Fitting a helical minibinder to MraZ

How can a binder grip a surface where greasy side chains lie among charged and polar ones? Covering hydrocarbon is generally favorable, but separating a polar group from water has a cost unless a new partner takes the water's place. A largely helical site on the transcriptional regulator MraZ, from Alphaproteobacteria, poses this problem to a 73-residue minibinder. No binding measurements enter this account; every structure and every effect is a prediction.

The target sequence is: MFVSTYEGAIDAKGRVSIPAPFRAALGGSSRVFVWQAPDGSGALEGGGEELMELYRETLAELPLQSPIREAIVTCIIAASAELKIDDTGRVKLPEDLCEAGELSGKIKFSGQMDSFRIWNPERFSLHQMRMRSIVTAPETLDAFASAYNRVRQRRMAAGRGGEGS

The starting binder is: SKKSRRRNEMISEVLTDSSVYYFRSTGSAEAALEELKRLASEARKKFKDNPEALEFIEKQEKETKAIVEELAQ

The two are predicted to dock like this:
Amino acid sequence: MFVSTYEGAIDAKGRVSIPAPFRAALGGSSRVFVWQAPDGSGALEGGGEELMELYRETLAELPLQSPIREAIVTCIIAASAELKIDDTGRVKLPEDLCEAGELSGKIKFSGQMDSFRIWNPERFSLHQMRMRSIVTAPETLDAFASAYNRVRQRRMAAGRGGEGS
Amino acid sequence: SKKSRRRNEMISEVLTDSSVYYFRSTGSAEAALEELKRLASEARKKFKDNPEALEFIEKQEKETKAIVEELAQ
Repeated sequence: MFVSTYEGAIDAKGRVSIPAPFRAALGGSSRVFVWQAPDGSGALEGGGEELMELYRETLAELPLQSPIREAIVTCIIAASAELKIDDTGRVKLPEDLCEAGELSGKIKFSGQMDSFRIWNPERFSLHQMRMRSIVTAPETLDAFASAYNRVRQRRMAAGRGGEGS
Repeated sequence: SKKSRRRNEMISEVLTDSSVYYFRSTGSAEAALEELKRLASEARKKFKDNPEALEFIEKQEKETKAIVEELAQ
């Protein structure tokens, strides 16, 4: 699972070091896939083979000629760069992805649970300000608390069932 | 520049989209304008060494205030 934020740097050739915890979350695989995050945040998004397989399985659940399926394939699958993590834990990002993310010098890595993101630091700071505003809004807090309570109730019910030995 | 335009677009999203979201979430122009002040203050701290960004933040704050007030009519 990808969590936390890490600082990094990108060199003139587009190489970045993947944080050691994120390499661990990739299960020691040397393969990583990177694309533009589809949410307009300006981030790049990255993940491992397991995530890409889950995407493949997810797309198979959609109707064969669904516009949603084609949009995801075009914007994520086809746009993904398959990269190799070298012996020192670095990948070379393609120039078009570096340009899209405005990556030069300092960068930020952020965990997204099943994926991670790579950020221009200024874009990251602005994204954080926007997200903090959303997370503190009353409607958002109520929605999250309701979902949290439903999950806790299901876990307690499953735990009572399991404990019933 | 391209970089300055993207930054300004993101500042506009932070100030305007978030404040409008707050207005719709609370039904209160007062709550939305209070959130706008908080966001503008945070943005000024992040860009304290960037006069172009500070000028844009001031302009965008005024424009966003007008938008929220118009929505409340």

Each round makes a mutation in the running best, which at first is the starting binder. Mutated residues always belong to the binder.

Round 1 makes p.Tyr22Trp in the first helix, and computed binding goes up sharply. Tyrosine hydrogen-bonds to target Thr136 and rests on Ala137. Tryptophan instead hydrogen-bonds to the backbone and side chain of target Ser133 while covering Thr136, Ala137 and Pro138. Its indole probably suits this mixed patch by combining a broad face with a hydrogen-bond donor. Trp22 joins the running best.

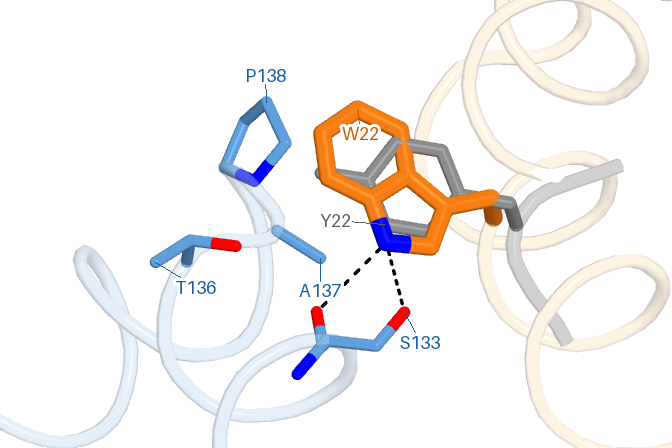
Binder p.Tyr22Trp, with the old side chain gray, the new one orange, and target Ser133, Thr136, Ala137 and Pro138 blue. These views use one predicted model apiece and draw its polar contacts as dashes; the discussion ignores those that don't recur across predictions.

In round 2, p.Glu13Arg is expected to hurt. The first-helix glutamate, salt-bridged to target Arg130 in the starting binder, now only grazes it. Arginine hydrogen-bonds to the target's Gly40 backbone but lies against Arg130, and repulsion between the positive charges may outweigh that bond. Glu13 stays.

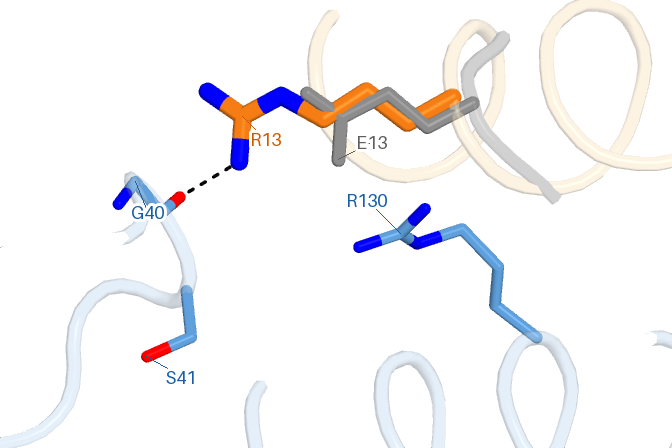
Binder p.Glu13Arg with target Gly40, Ser41 and Arg130.

Round 3 tries p.Phe47Ser in the second helix, and computed binding goes down steeply. Phenylalanine lies against target Glu122 and Leu126, whereas serine finds no lasting contact. Binder Arg6 also loses its packing against target Arg123. A small polar group apparently cannot replace the ring, which is retained.

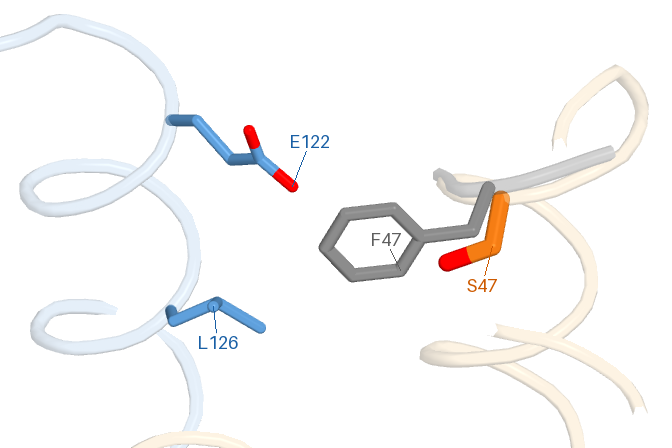
Binder p.Phe47Ser with target Glu122 and Leu126.

With p.Lys3Pro in round 4, computed binding holds about level. Either residue rests against target Glu102. Proline usually disrupts a helix, but is probably tolerated here because the first turn needs no backbone hydrogen-bond donor from it. Lys3 remains.

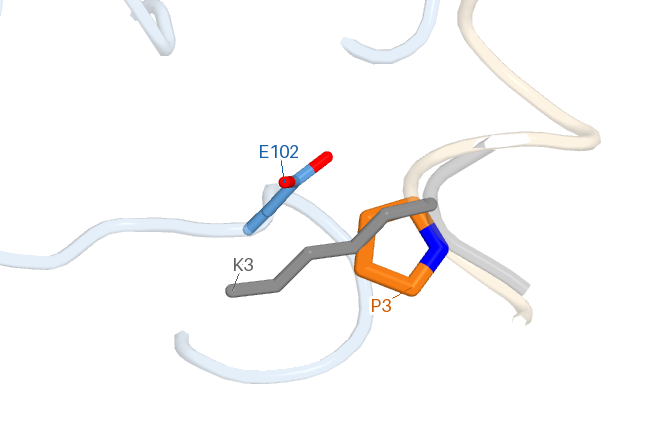
Binder p.Lys3Pro with target Glu102.

Round 5 introduces p.Trp22Ser, which is expected to hurt greatly. Tryptophan bonds to target Ser133 and spans Thr136 to Pro138, while the serine variant cannot be placed reliably on the target. This suggests that the indole is an anchor, and it is kept.

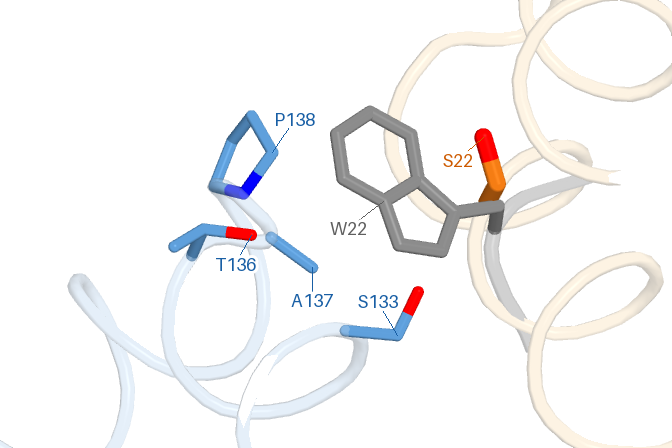
Binder p.Trp22Ser with target Ser133, Thr136, Ala137 and Pro138.

After p.Ser25His in round 6, computed binding goes down. The first-helix serine hydrogen-bonds to the backbone of target Glu139; histidine merely brushes Pro138 and Glu139. The lost bond or an awkward fit of the larger ring could be responsible, and this round alone cannot separate them. Ser25 stays.

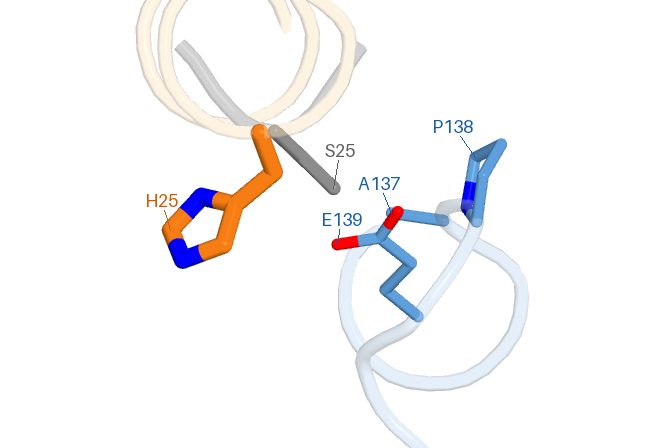
Binder p.Ser25His with target Ala137, Pro138 and Glu139.

Round 7 makes p.Ala43Phe in the second helix, and computed binding goes far down. Alanine scarcely reaches target Met129, and with phenylalanine no dependable bound arrangement emerges. The ring may be too large for the space, so it is not adopted.

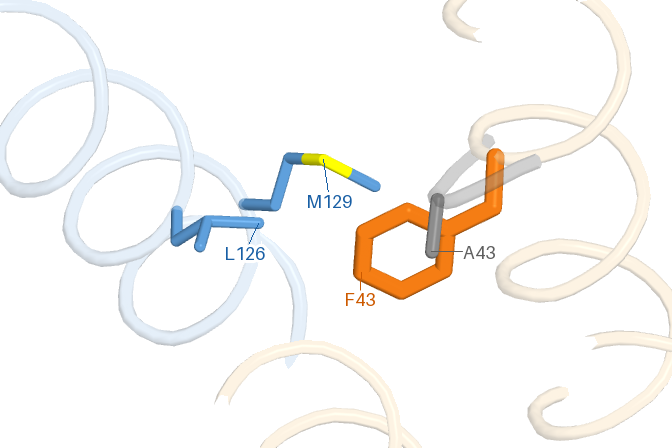
Binder p.Ala43Phe with target Leu126 and Met129.

In round 8, p.Ala43Ile is expected to make little difference. Isoleucine settles against target Met129, which alanine only skims. There seems to be room for moderate bulk but little reward for it, and the running best keeps alanine.

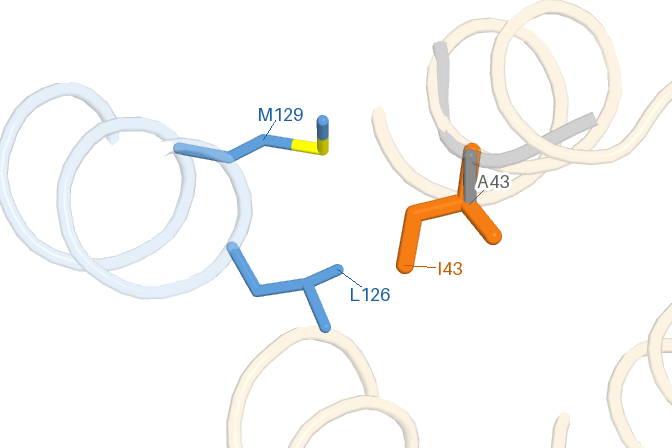
Binder p.Ala43Ile with target Leu126 and Met129.

The mutation in round 9, p.Tyr21Thr, is expected to hurt. From the first helix, tyrosine covers target Ile134 and Ala137 and hydrogen-bonds to Thr140. Threonine retains only a faint contact with Ala137, probably being too short to cover this hydrophobic patch. Tyr21 remains.

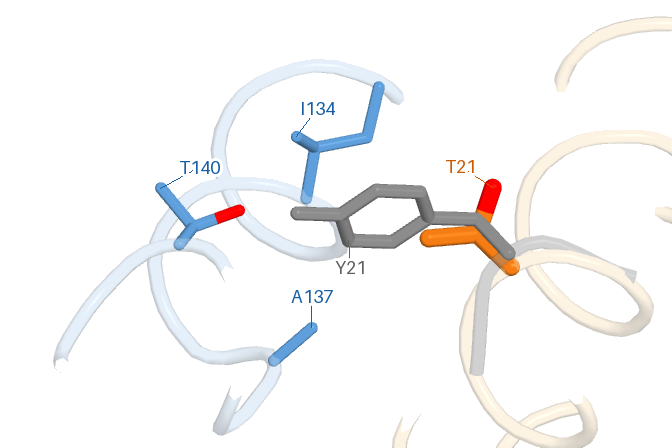
Binder p.Tyr21Thr with target Ile134, Ala137 and Thr140.

Round 10 tests p.Phe47Ile, and computed binding goes down. The ring's packing against target Glu122 and Leu126 shrinks to a light touch on Glu122. Binder Met10 gains contact with target His127, but binder Lys46 loses its hydrogen bond to target Ser125. Hydrophobicity alone seems insufficient without the ring's reach, and Phe47 stays.

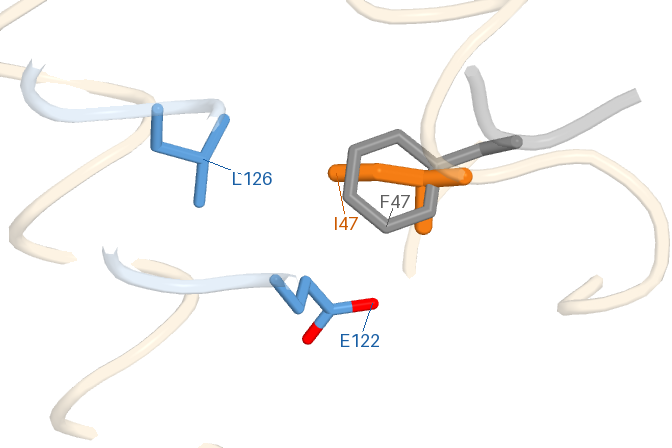
Binder p.Phe47Ile with target Glu122 and Leu126.

With p.Lys46Leu in round 11, computed binding goes up. This second-helix position trades its hydrogen bond to target Ser125 for packing against Ser125, Leu126 and Met129, although binder Ile11 loses contact with target Leu126. Covering this largely nonpolar patch is plausibly worth more than a hydrogen bond that water could also supply. Leu46 joins Trp22 in the running best.

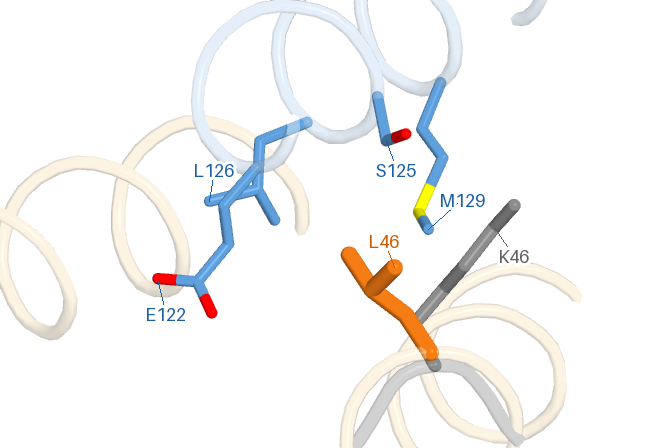
Binder p.Lys46Leu with target Glu122, Ser125, Leu126 and Met129.

Round 12 brings p.Tyr21Phe, leaving computed binding essentially unchanged. Phenylalanine still covers target Ile134 and Ala137 but lacks the hydrogen bond to Thr140. Taken with the threonine result, this suggests that the ring matters more than its hydroxyl. Tyrosine is retained.

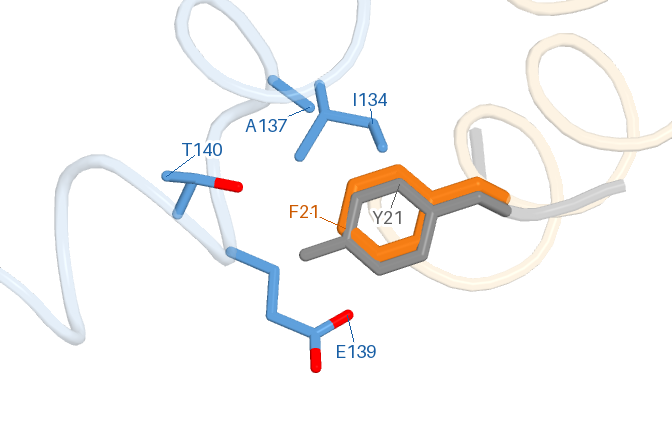
Binder p.Tyr21Phe with target Ile134, Ala137, Glu139 and Thr140.

In round 13, p.Lys3Arg is expected neither to help nor to hurt appreciably. Arginine preserves lysine's packing against target Glu102 and adds a salt bridge, whose benefit may be offset by the cost of drawing the charges out of water. Lys3 stays.

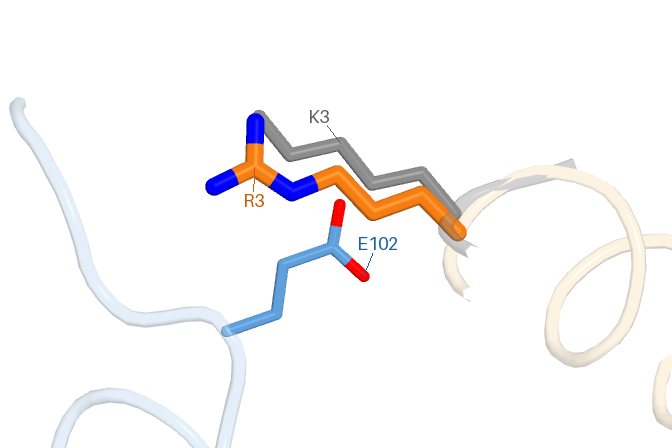
Binder p.Lys3Arg with target Glu102.

Round 14 makes p.Met10Tyr in the first helix, and computed binding hardly moves. Methionine contacts target Arg123 and Leu126; tyrosine contacts Ser41 and Arg123. Binder Arg6 leaves the like charge of target Arg123, hydrogen-bonds to the target's Ala100 backbone, and gains packing and a salt bridge with target Glu102, against which binder Lys3 no longer rests. Gains and losses appear to cancel, and Met10 remains.

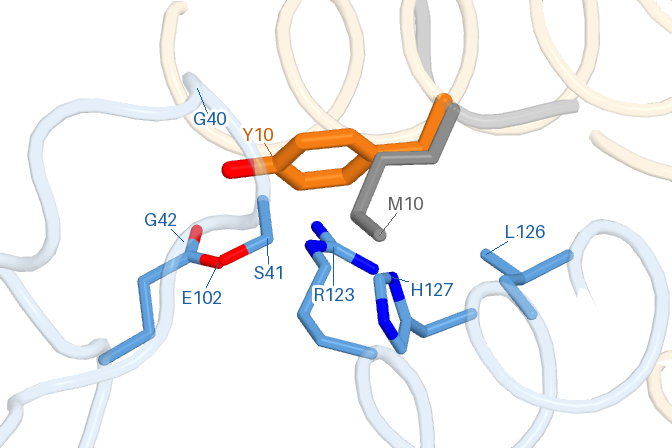
Binder p.Met10Tyr among target residues including Ser41, Glu102, Arg123 and Leu126.

After p.Ser25Gly in round 15, computed binding is about the same. Glycine gives up the hydrogen bond to the target's Glu139 backbone and makes only glancing contact there. The bond therefore looks dispensable, making bulk the likelier cause of histidine's earlier penalty. Ser25 is kept.

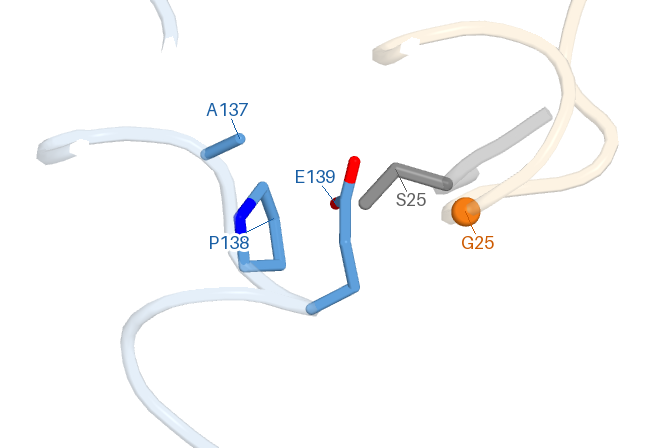
Binder p.Ser25Gly with target Ala137, Pro138 and Glu139.

Round 16 introduces p.Phe47Trp, which is expected to hurt severely. Like phenylalanine, tryptophan lies against target Glu122 and Leu126, and it adds a hydrogen bond to Glu122. However, binder Leu46 loses contact with target Met129. The larger ring may displace its neighbor, though the contacts do not fully explain so large a drop. Phe47 stays.

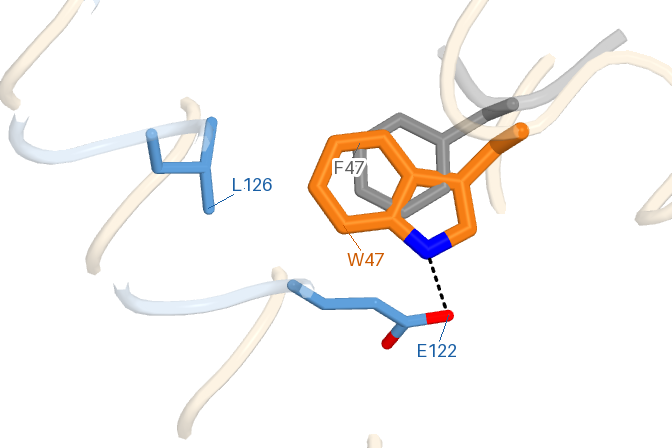
Binder p.Phe47Trp with target Glu122 and Leu126.

With p.Val14Ile in round 17, computed binding goes down sharply. The first-helix valine meets target Leu126 and Met129, but isoleucine keeps only Leu126. Such a large effect from an extra carbon suggests a closely fitted space, and valine is retained.

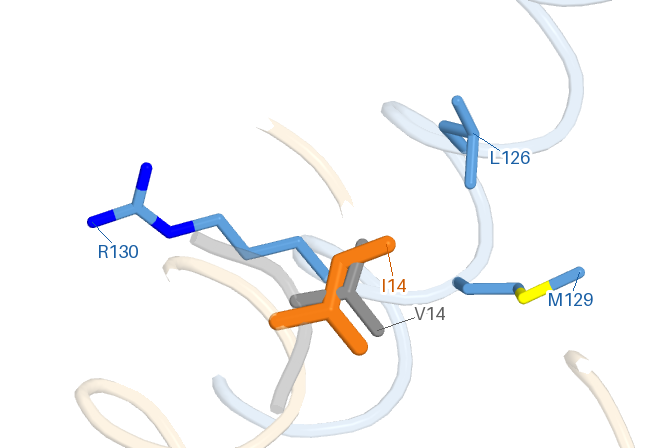
Binder p.Val14Ile with target Leu126, Met129 and Arg130.

The best design overall carries p.Tyr22Trp/p.Lys46Leu, and its computed binding is far above that of the starting binder. Its sequence is: SKKSRRRNEMISEVLTDSSVYWFRSTGSAEAALEELKRLASEARKLFKDNPEALEFIEKQEKETKAIVEELAQ

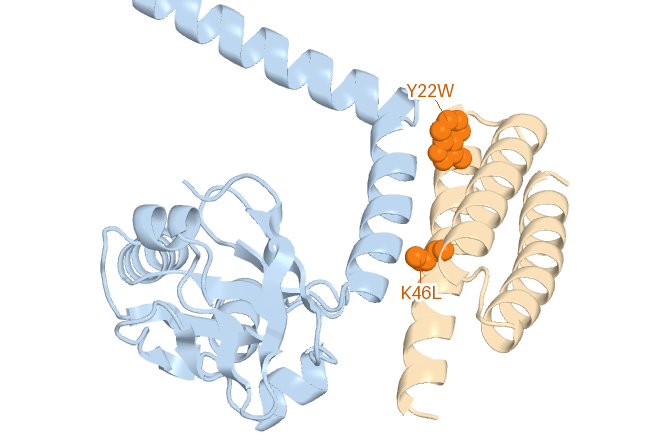
The whole final complex, with the target pale blue, the binder pale orange and the side chains changed by p.Tyr22Trp/p.Lys46Leu as orange spheres.

The predictions favor a binder that covers two neighboring patches of MraZ. Over target Ser133 to Pro138, they favor tryptophan at binder position 22, supplying both packing and hydrogen bonds, beside tyrosine or phenylalanine at 21. Around target Leu126 and Met129, they favor carefully sized nonpolar side chains on the binder: valine at 14, leucine at 46 and phenylalanine at 47. Binder positions 3 and 10 tolerate the alternatives tried, and an added salt bridge brings no evident predicted gain.

The predictions disfavor small polar replacements for the binder's rings at 21, 22 and 47, and arginine at 13 next to target Arg130. They also disfavor isoleucine at 14, histidine at 25, phenylalanine at 43, and either isoleucine or tryptophan at 47. At this site, a larger or greasier side chain is expected to help only where its shape suits the surface opposite.